Target, a plant retrotransposon Copia-like N-terminal domain-containing protein: MAMSGAKFEVVKFNGEGNFGLWQTRVKDLLAQQGILKALQSTKPASMEDEDWEELQQRATGTIRLCLADDIMYHVMDLTSPREIWSKLESQFMS

Starting nanobody: QVQLQESGGGLVQAGGSLRLSCTTSGLYSEFSIMSWFRQAPGEEREFVGAISRRTGRTDYADSVKGRFTISRDNAKNTFYLQMNSLKTEDTAVYYCAAERSSRGDGGKWLTYWGQGTQVTVSS

The target site comprised helical residues R64, D69, I71–V75, E83, K87, L88 and S90–F92, plus loop M76–T79. Numbering is sequential along each chain, without an antibody scheme. All structures and binding effects were predicted, and none was measured. Each candidate was compared with the baseline, the best design up to that point.

## Candidate 1: T58Y, W109Y

Binder T58 (CDR2) grazed target M76, while W109 (CDR3) packed against target H74, K87, L88, Q91 and F92. The modelled interface deteriorated. Y58 added no contacts and Y109 packed only against K87 and Q91, suggesting that its smaller ring underfilled the site.

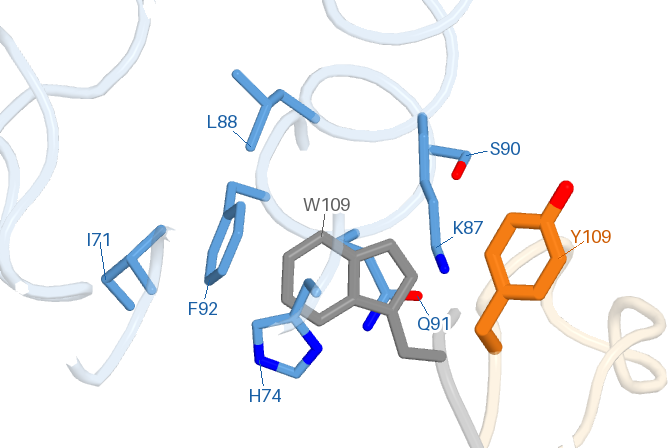
W109Y near target H74, K87, L88, Q91 and F92, with the old side chain gray, the new one orange and target residues blue. In every panel, a dashed line is a polar contact in that particular model; a bond that most other predictions lack is treated as absent in the text.

## Candidate 2: A50Y, K108S

Binder A50 (CDR2) lay against target Y73 and M76, and K108 (CDR3) hydrogen-bonded to the target Q91 backbone. The pair was expected to hurt severely. No reliable binding arrangement emerged, possibly because tyrosine crowded a space suited to a methyl group.

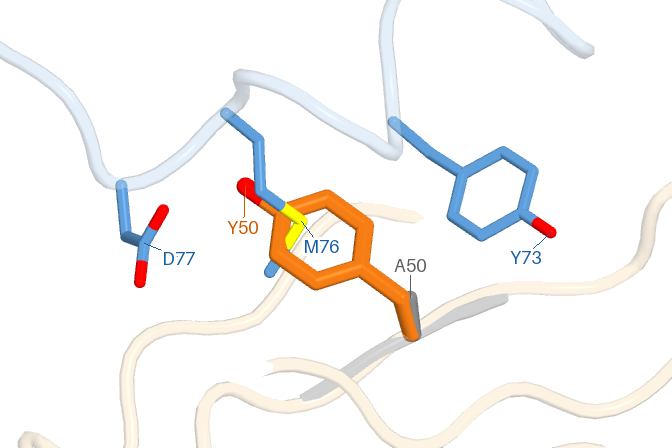
A50Y, overlaid on the baseline pose, near target Y73, M76 and D77.

## Candidate 3: I33L, E99D

Binder I33 (CDR1) packed against target Y73 and M76, while E99 (CDR3) hydrogen-bonded to target H74 and formed a salt bridge with K87. The modelled interface deteriorated sharply. Placement became uncertain, perhaps because leucine branches differently and aspartate has less reach.

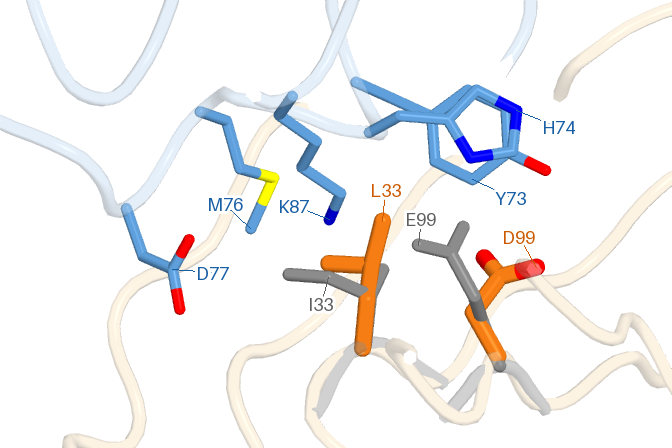
I33L and E99D, overlaid on the baseline pose, near target Y73, H74, M76 and K87.

## Candidate 4: G107L, W109F

In CDR3, the G107 backbone and W109 both hydrogen-bonded to target S90. Replacing them was expected to hurt greatly. No dependable pose remained. Leucine restricts a backbone more than glycine, and phenylalanine lacks tryptophan's size and hydrogen-bond donor, so either could have contributed.

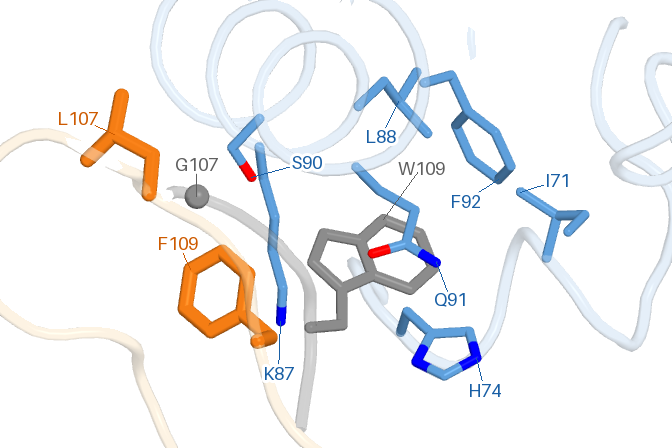
W109F and G107L, overlaid on the baseline pose, near target H74, K87, S90 and Q91.

## Candidate 5: E99T, W109Q

Binder E99 and W109 both contacted target H74 and K87. A large deterioration of the modelled interface followed. The binder could not be placed reliably, plausibly because a charge and a broad ring were removed from the same patch.

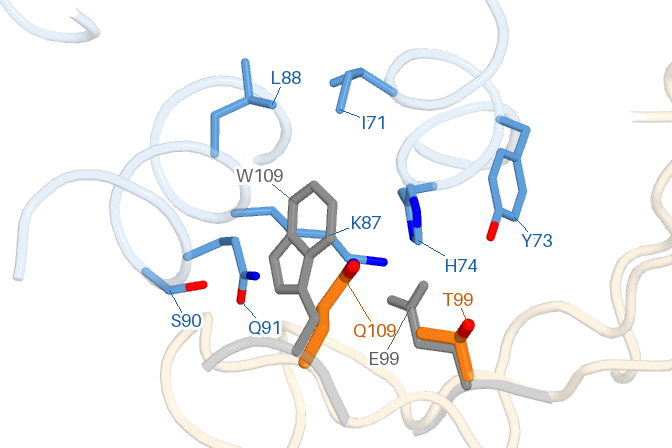
W109Q and E99T, overlaid on the baseline pose, near target H74, K87 and Q91.

## Candidate 6: D59F, W109S

Binder D59 (CDR2) brushed target M72 and M76, while W109 spanned target H74 and K87–F92. These substitutions were expected to hurt. F59 packed against target D69, M72, Y73 and M76, but S109 made only a hydrogen bond to K87. The new packing apparently could not replace tryptophan's.

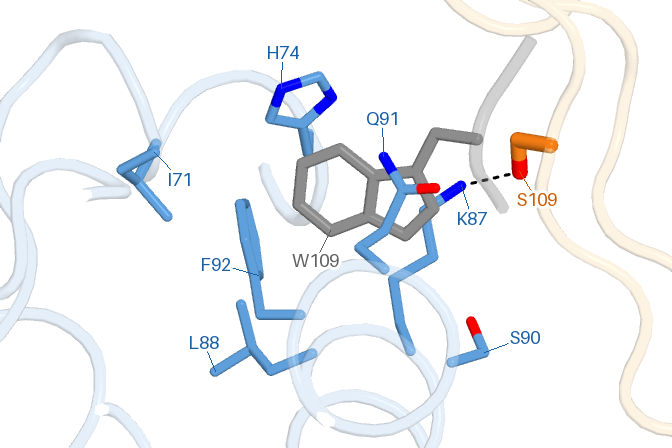
W109S near target H74, K87, L88, Q91 and F92.

## Candidate 7: A50G, G107L

Binder A50 contacted target Y73 and M76, and G107 bonded through its backbone to target S90. The modelled interface deteriorated. G50 only skimmed M76 and L107 found no stable partner, so lost methyl packing or a disturbed CDR3 could have been responsible.

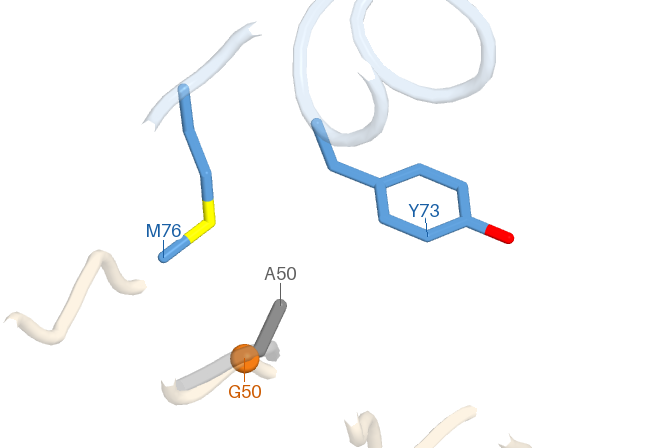
A50G beside target Y73 and M76.

## Candidate 8: I51H, G106T

Binder I51 (CDR2) grazed target M76, and G106 (CDR3) had no stable contact. The modelled interface improved, making this the baseline. H51 and T106 only brushed target M76 and S90, respectively, suggesting an indirect effect on loop shape. Binder I33 gained packing against target H74, S52 against M76, and R54 bonded to the D77 backbone. Binder S52, E99 and G107 lost their respective bonds to target D77, K87 and S90.

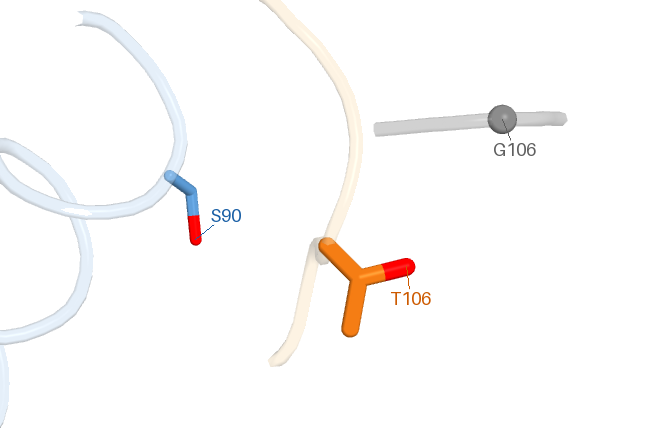
G106T near target S90, with the old binder overlaid on the new pose.

## Candidate 9: S32Q, E99T

In the new baseline, binder S32 (CDR1) hydrogen-bonded to target D77, and E99 to target Y73 and H74. The changes were expected to hurt. Q32 lost steady contact and T99 merely packed against H74. The missing hydrogen bonds probably outweighed a new salt bridge between binder R54 and D77.

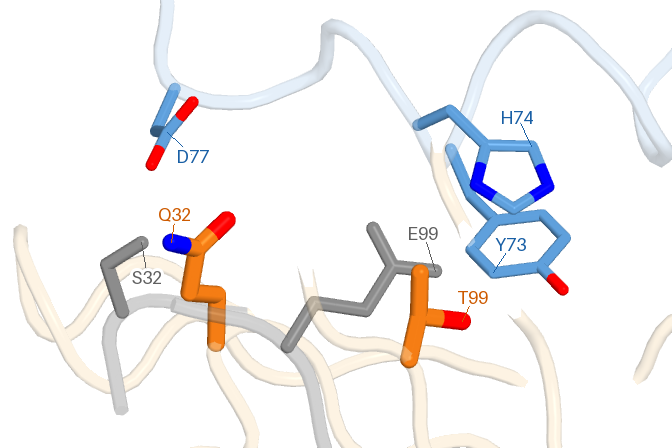
E99T and S32Q near target Y73, H74 and D77.

## Candidate 10: I33L, T55S

Binder I33 now packed against target Y73, H74, M76 and D77, and T55 (CDR2) against D77. The modelled interface deteriorated greatly. As in candidate 3, no reliable pose accompanied L33, hinting that isoleucine's shape mattered.

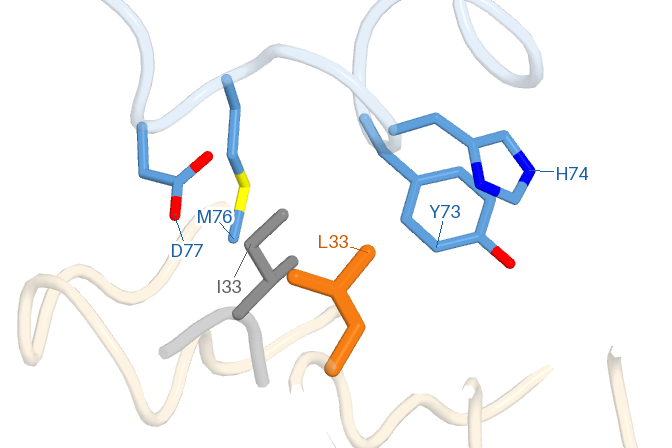
I33L near target Y73, H74, M76 and D77.

## Candidate 11: I33L, W109F

Binder I33 and W109 shared target H74, with W109 also covering target L88, Q91 and F92. Severe harm to binding was expected. The pose was again unresolved, consistent with disrupted packing at either position.

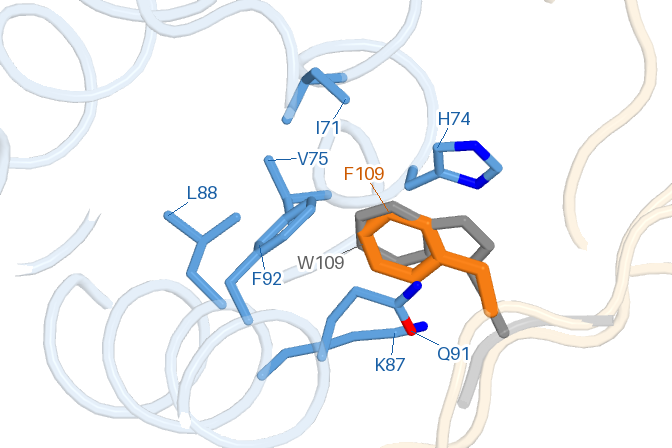
W109F near target H74, L88, Q91 and F92.

## Candidate 12: S35F, G107E

Binder S35 (CDR1) rested against target Y73, and the G107 backbone bonded to target K87. The modelled interface deteriorated markedly. F35 reached Y73 and H74, while E107 only grazed target S90. The pose shifted and binder I33 and A50 left Y73, suggesting that the added ring displaced them.

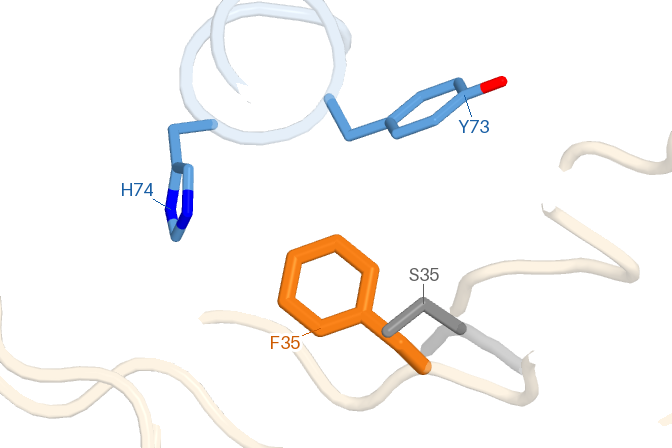
S35F beside target Y73 and H74.

## Candidate 13: R54K, T55N

Both CDR2 residues packed against target D77, and R54 also bonded to its backbone. The modelled interface was essentially unchanged in quality, and the baseline stayed. K54 and N55 kept the packing without that bond, suggesting tolerance for similar polar side chains.

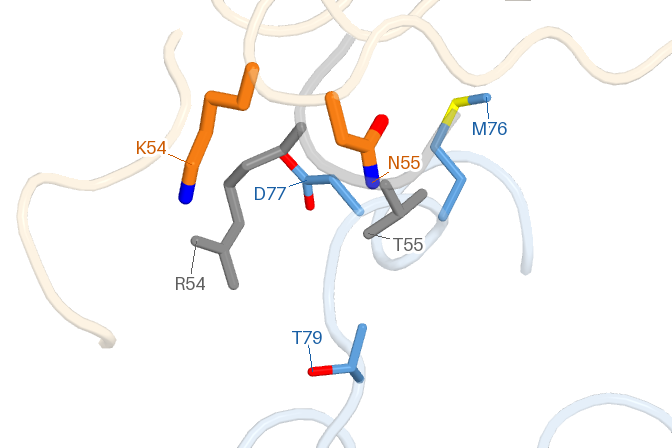
T55N and R54K near target M76, D77 and T79.

## Candidate 14: S52E, R103I

Binder S52 (CDR2) lay against target M76 and D77, while R103 (CDR3) formed a salt bridge with target E83. The pair was expected to hurt badly. E52 kept its contacts and I103 packed against target L78. Likely costs were the lost bridge and a negative charge beside D77.

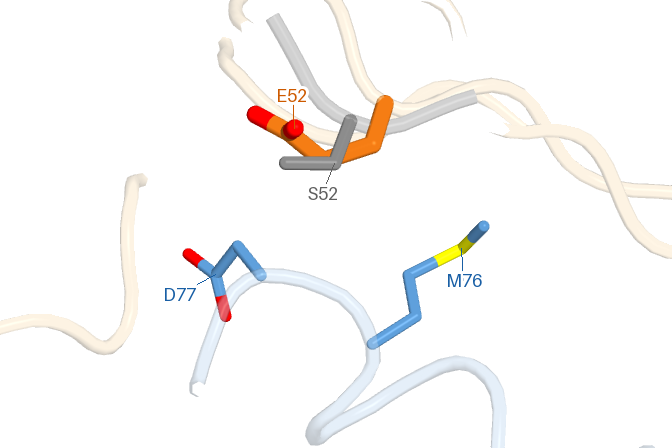
S52E beside target M76 and D77.

## Candidate 15: H51I, S102E

Binder H51 grazed target M76, while S102 (CDR3) bonded to the target H74 backbone and packed against L78. The modelled interface deteriorated. The restored I51 still grazed M76, but E102 lost steady contact, perhaps being too long for serine's place. The reversion may also have contributed.

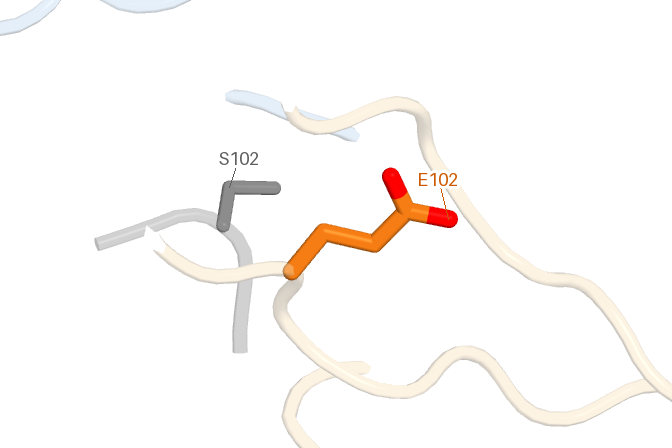
S102E, with the old binder overlaid on the new pose and no target residue close enough to draw.

## Candidate 16: R57K, D59N

Binder R57 (CDR2) packed against target M76 and the similarly charged R64, and D59 against target M72. The changes were expected to be roughly neutral, and were not kept. Both new residues made only glancing contacts. New bonds to target D77 from binder S52, R54 and T55 may have offset lost packing.

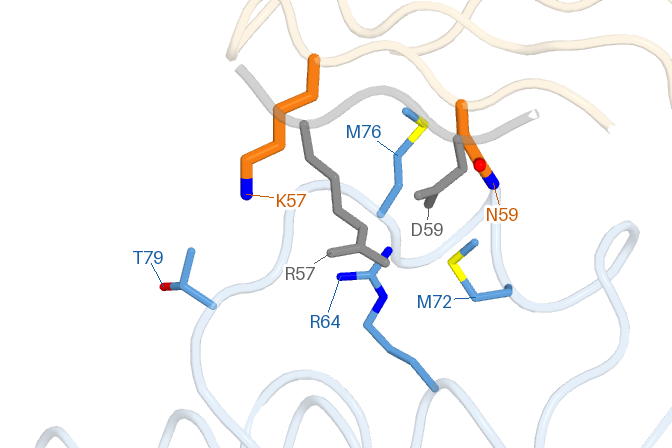
R57K and D59N near target R64, M72, M76 and T79.

## Candidate 17: D59P, T111S

Binder D59 contacted target M72, and T111 (CDR3) skimmed target Y73 and H74. The modelled interface deteriorated steeply. No trustworthy pose was found. These modest contacts did not explain the result, although proline may have distorted the binder's backbone.

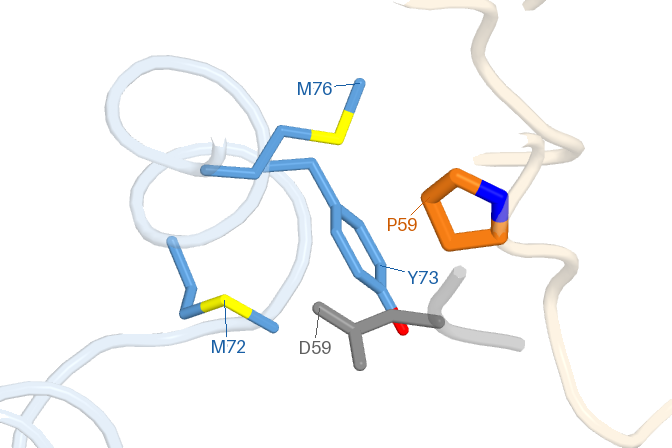
D59P near target M72, Y73 and M76.

## Candidate 18: D105N, T106P

In CDR3, D105 formed a backbone hydrogen bond and a salt bridge with target K87, while T106 brushed target S90. The substitutions were expected to help, and became the baseline. N105 kept only the backbone bond, and P106 grazed K87. These contacts did not account for the gain, though proline may have stiffened the loop favorably.

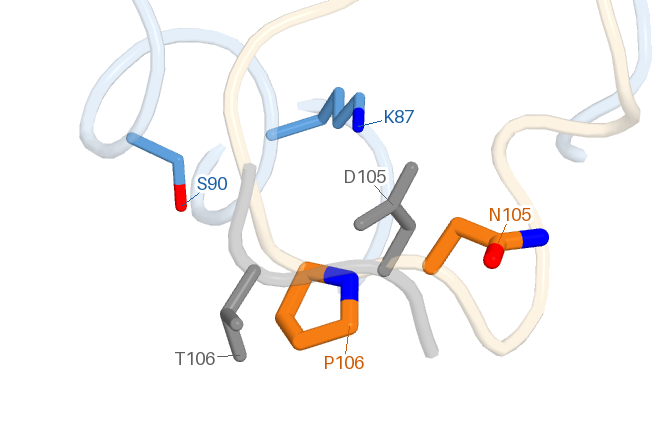
D105N and T106P near target K87 and S90.

## Resulting design and target preferences

Candidate 18 was the best overall, carrying I51H, D105N and G106P relative to the start. Its interface was predicted with moderate confidence.

Final sequence: QVQLQESGGGLVQAGGSLRLSCTTSGLYSEFSIMSWFRQAPGEEREFVGAHSRRTGRTDYADSVKGRFTISRDNAKNTFYLQMNSLKTEDTAVYYCAAERSSRGNPGKWLTYWGQGTQVTVSS

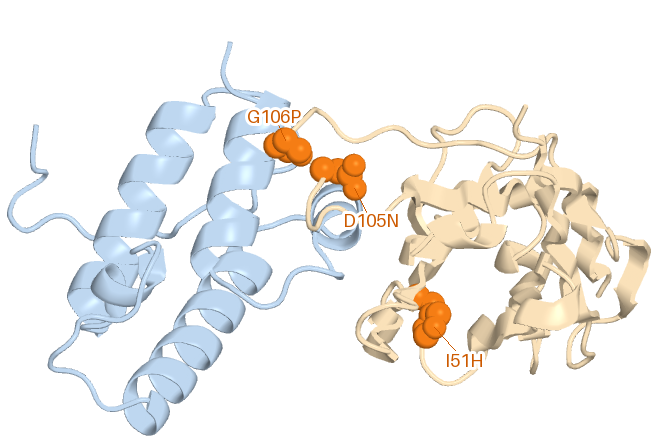
The final complex, with the target pale blue, the binder pale orange and side chains differing from the start as orange spheres.

Because substitutions came in pairs, individual preferences remained inferences. The predictions favored a large aromatic residue, binder W109, across target H74 and K87–F92. Around target Y73 and M76, they favored β-branched I33 and small S35 and A50, beside framework F37 and F47. Polar support came from binder E99 at target Y73 and H74, short hydroxyl side chains at 32, 101 and 102 near target D77, and positively charged R103 at target E83.

Both improvements changed binder position 106 alongside another residue, with little direct contact gained there. The predictions disfavored replacing binder W109 or I33, shortening E99, enlarging S35, A50 or G107, and introducing glutamate at 52 or 102 or proline at 59.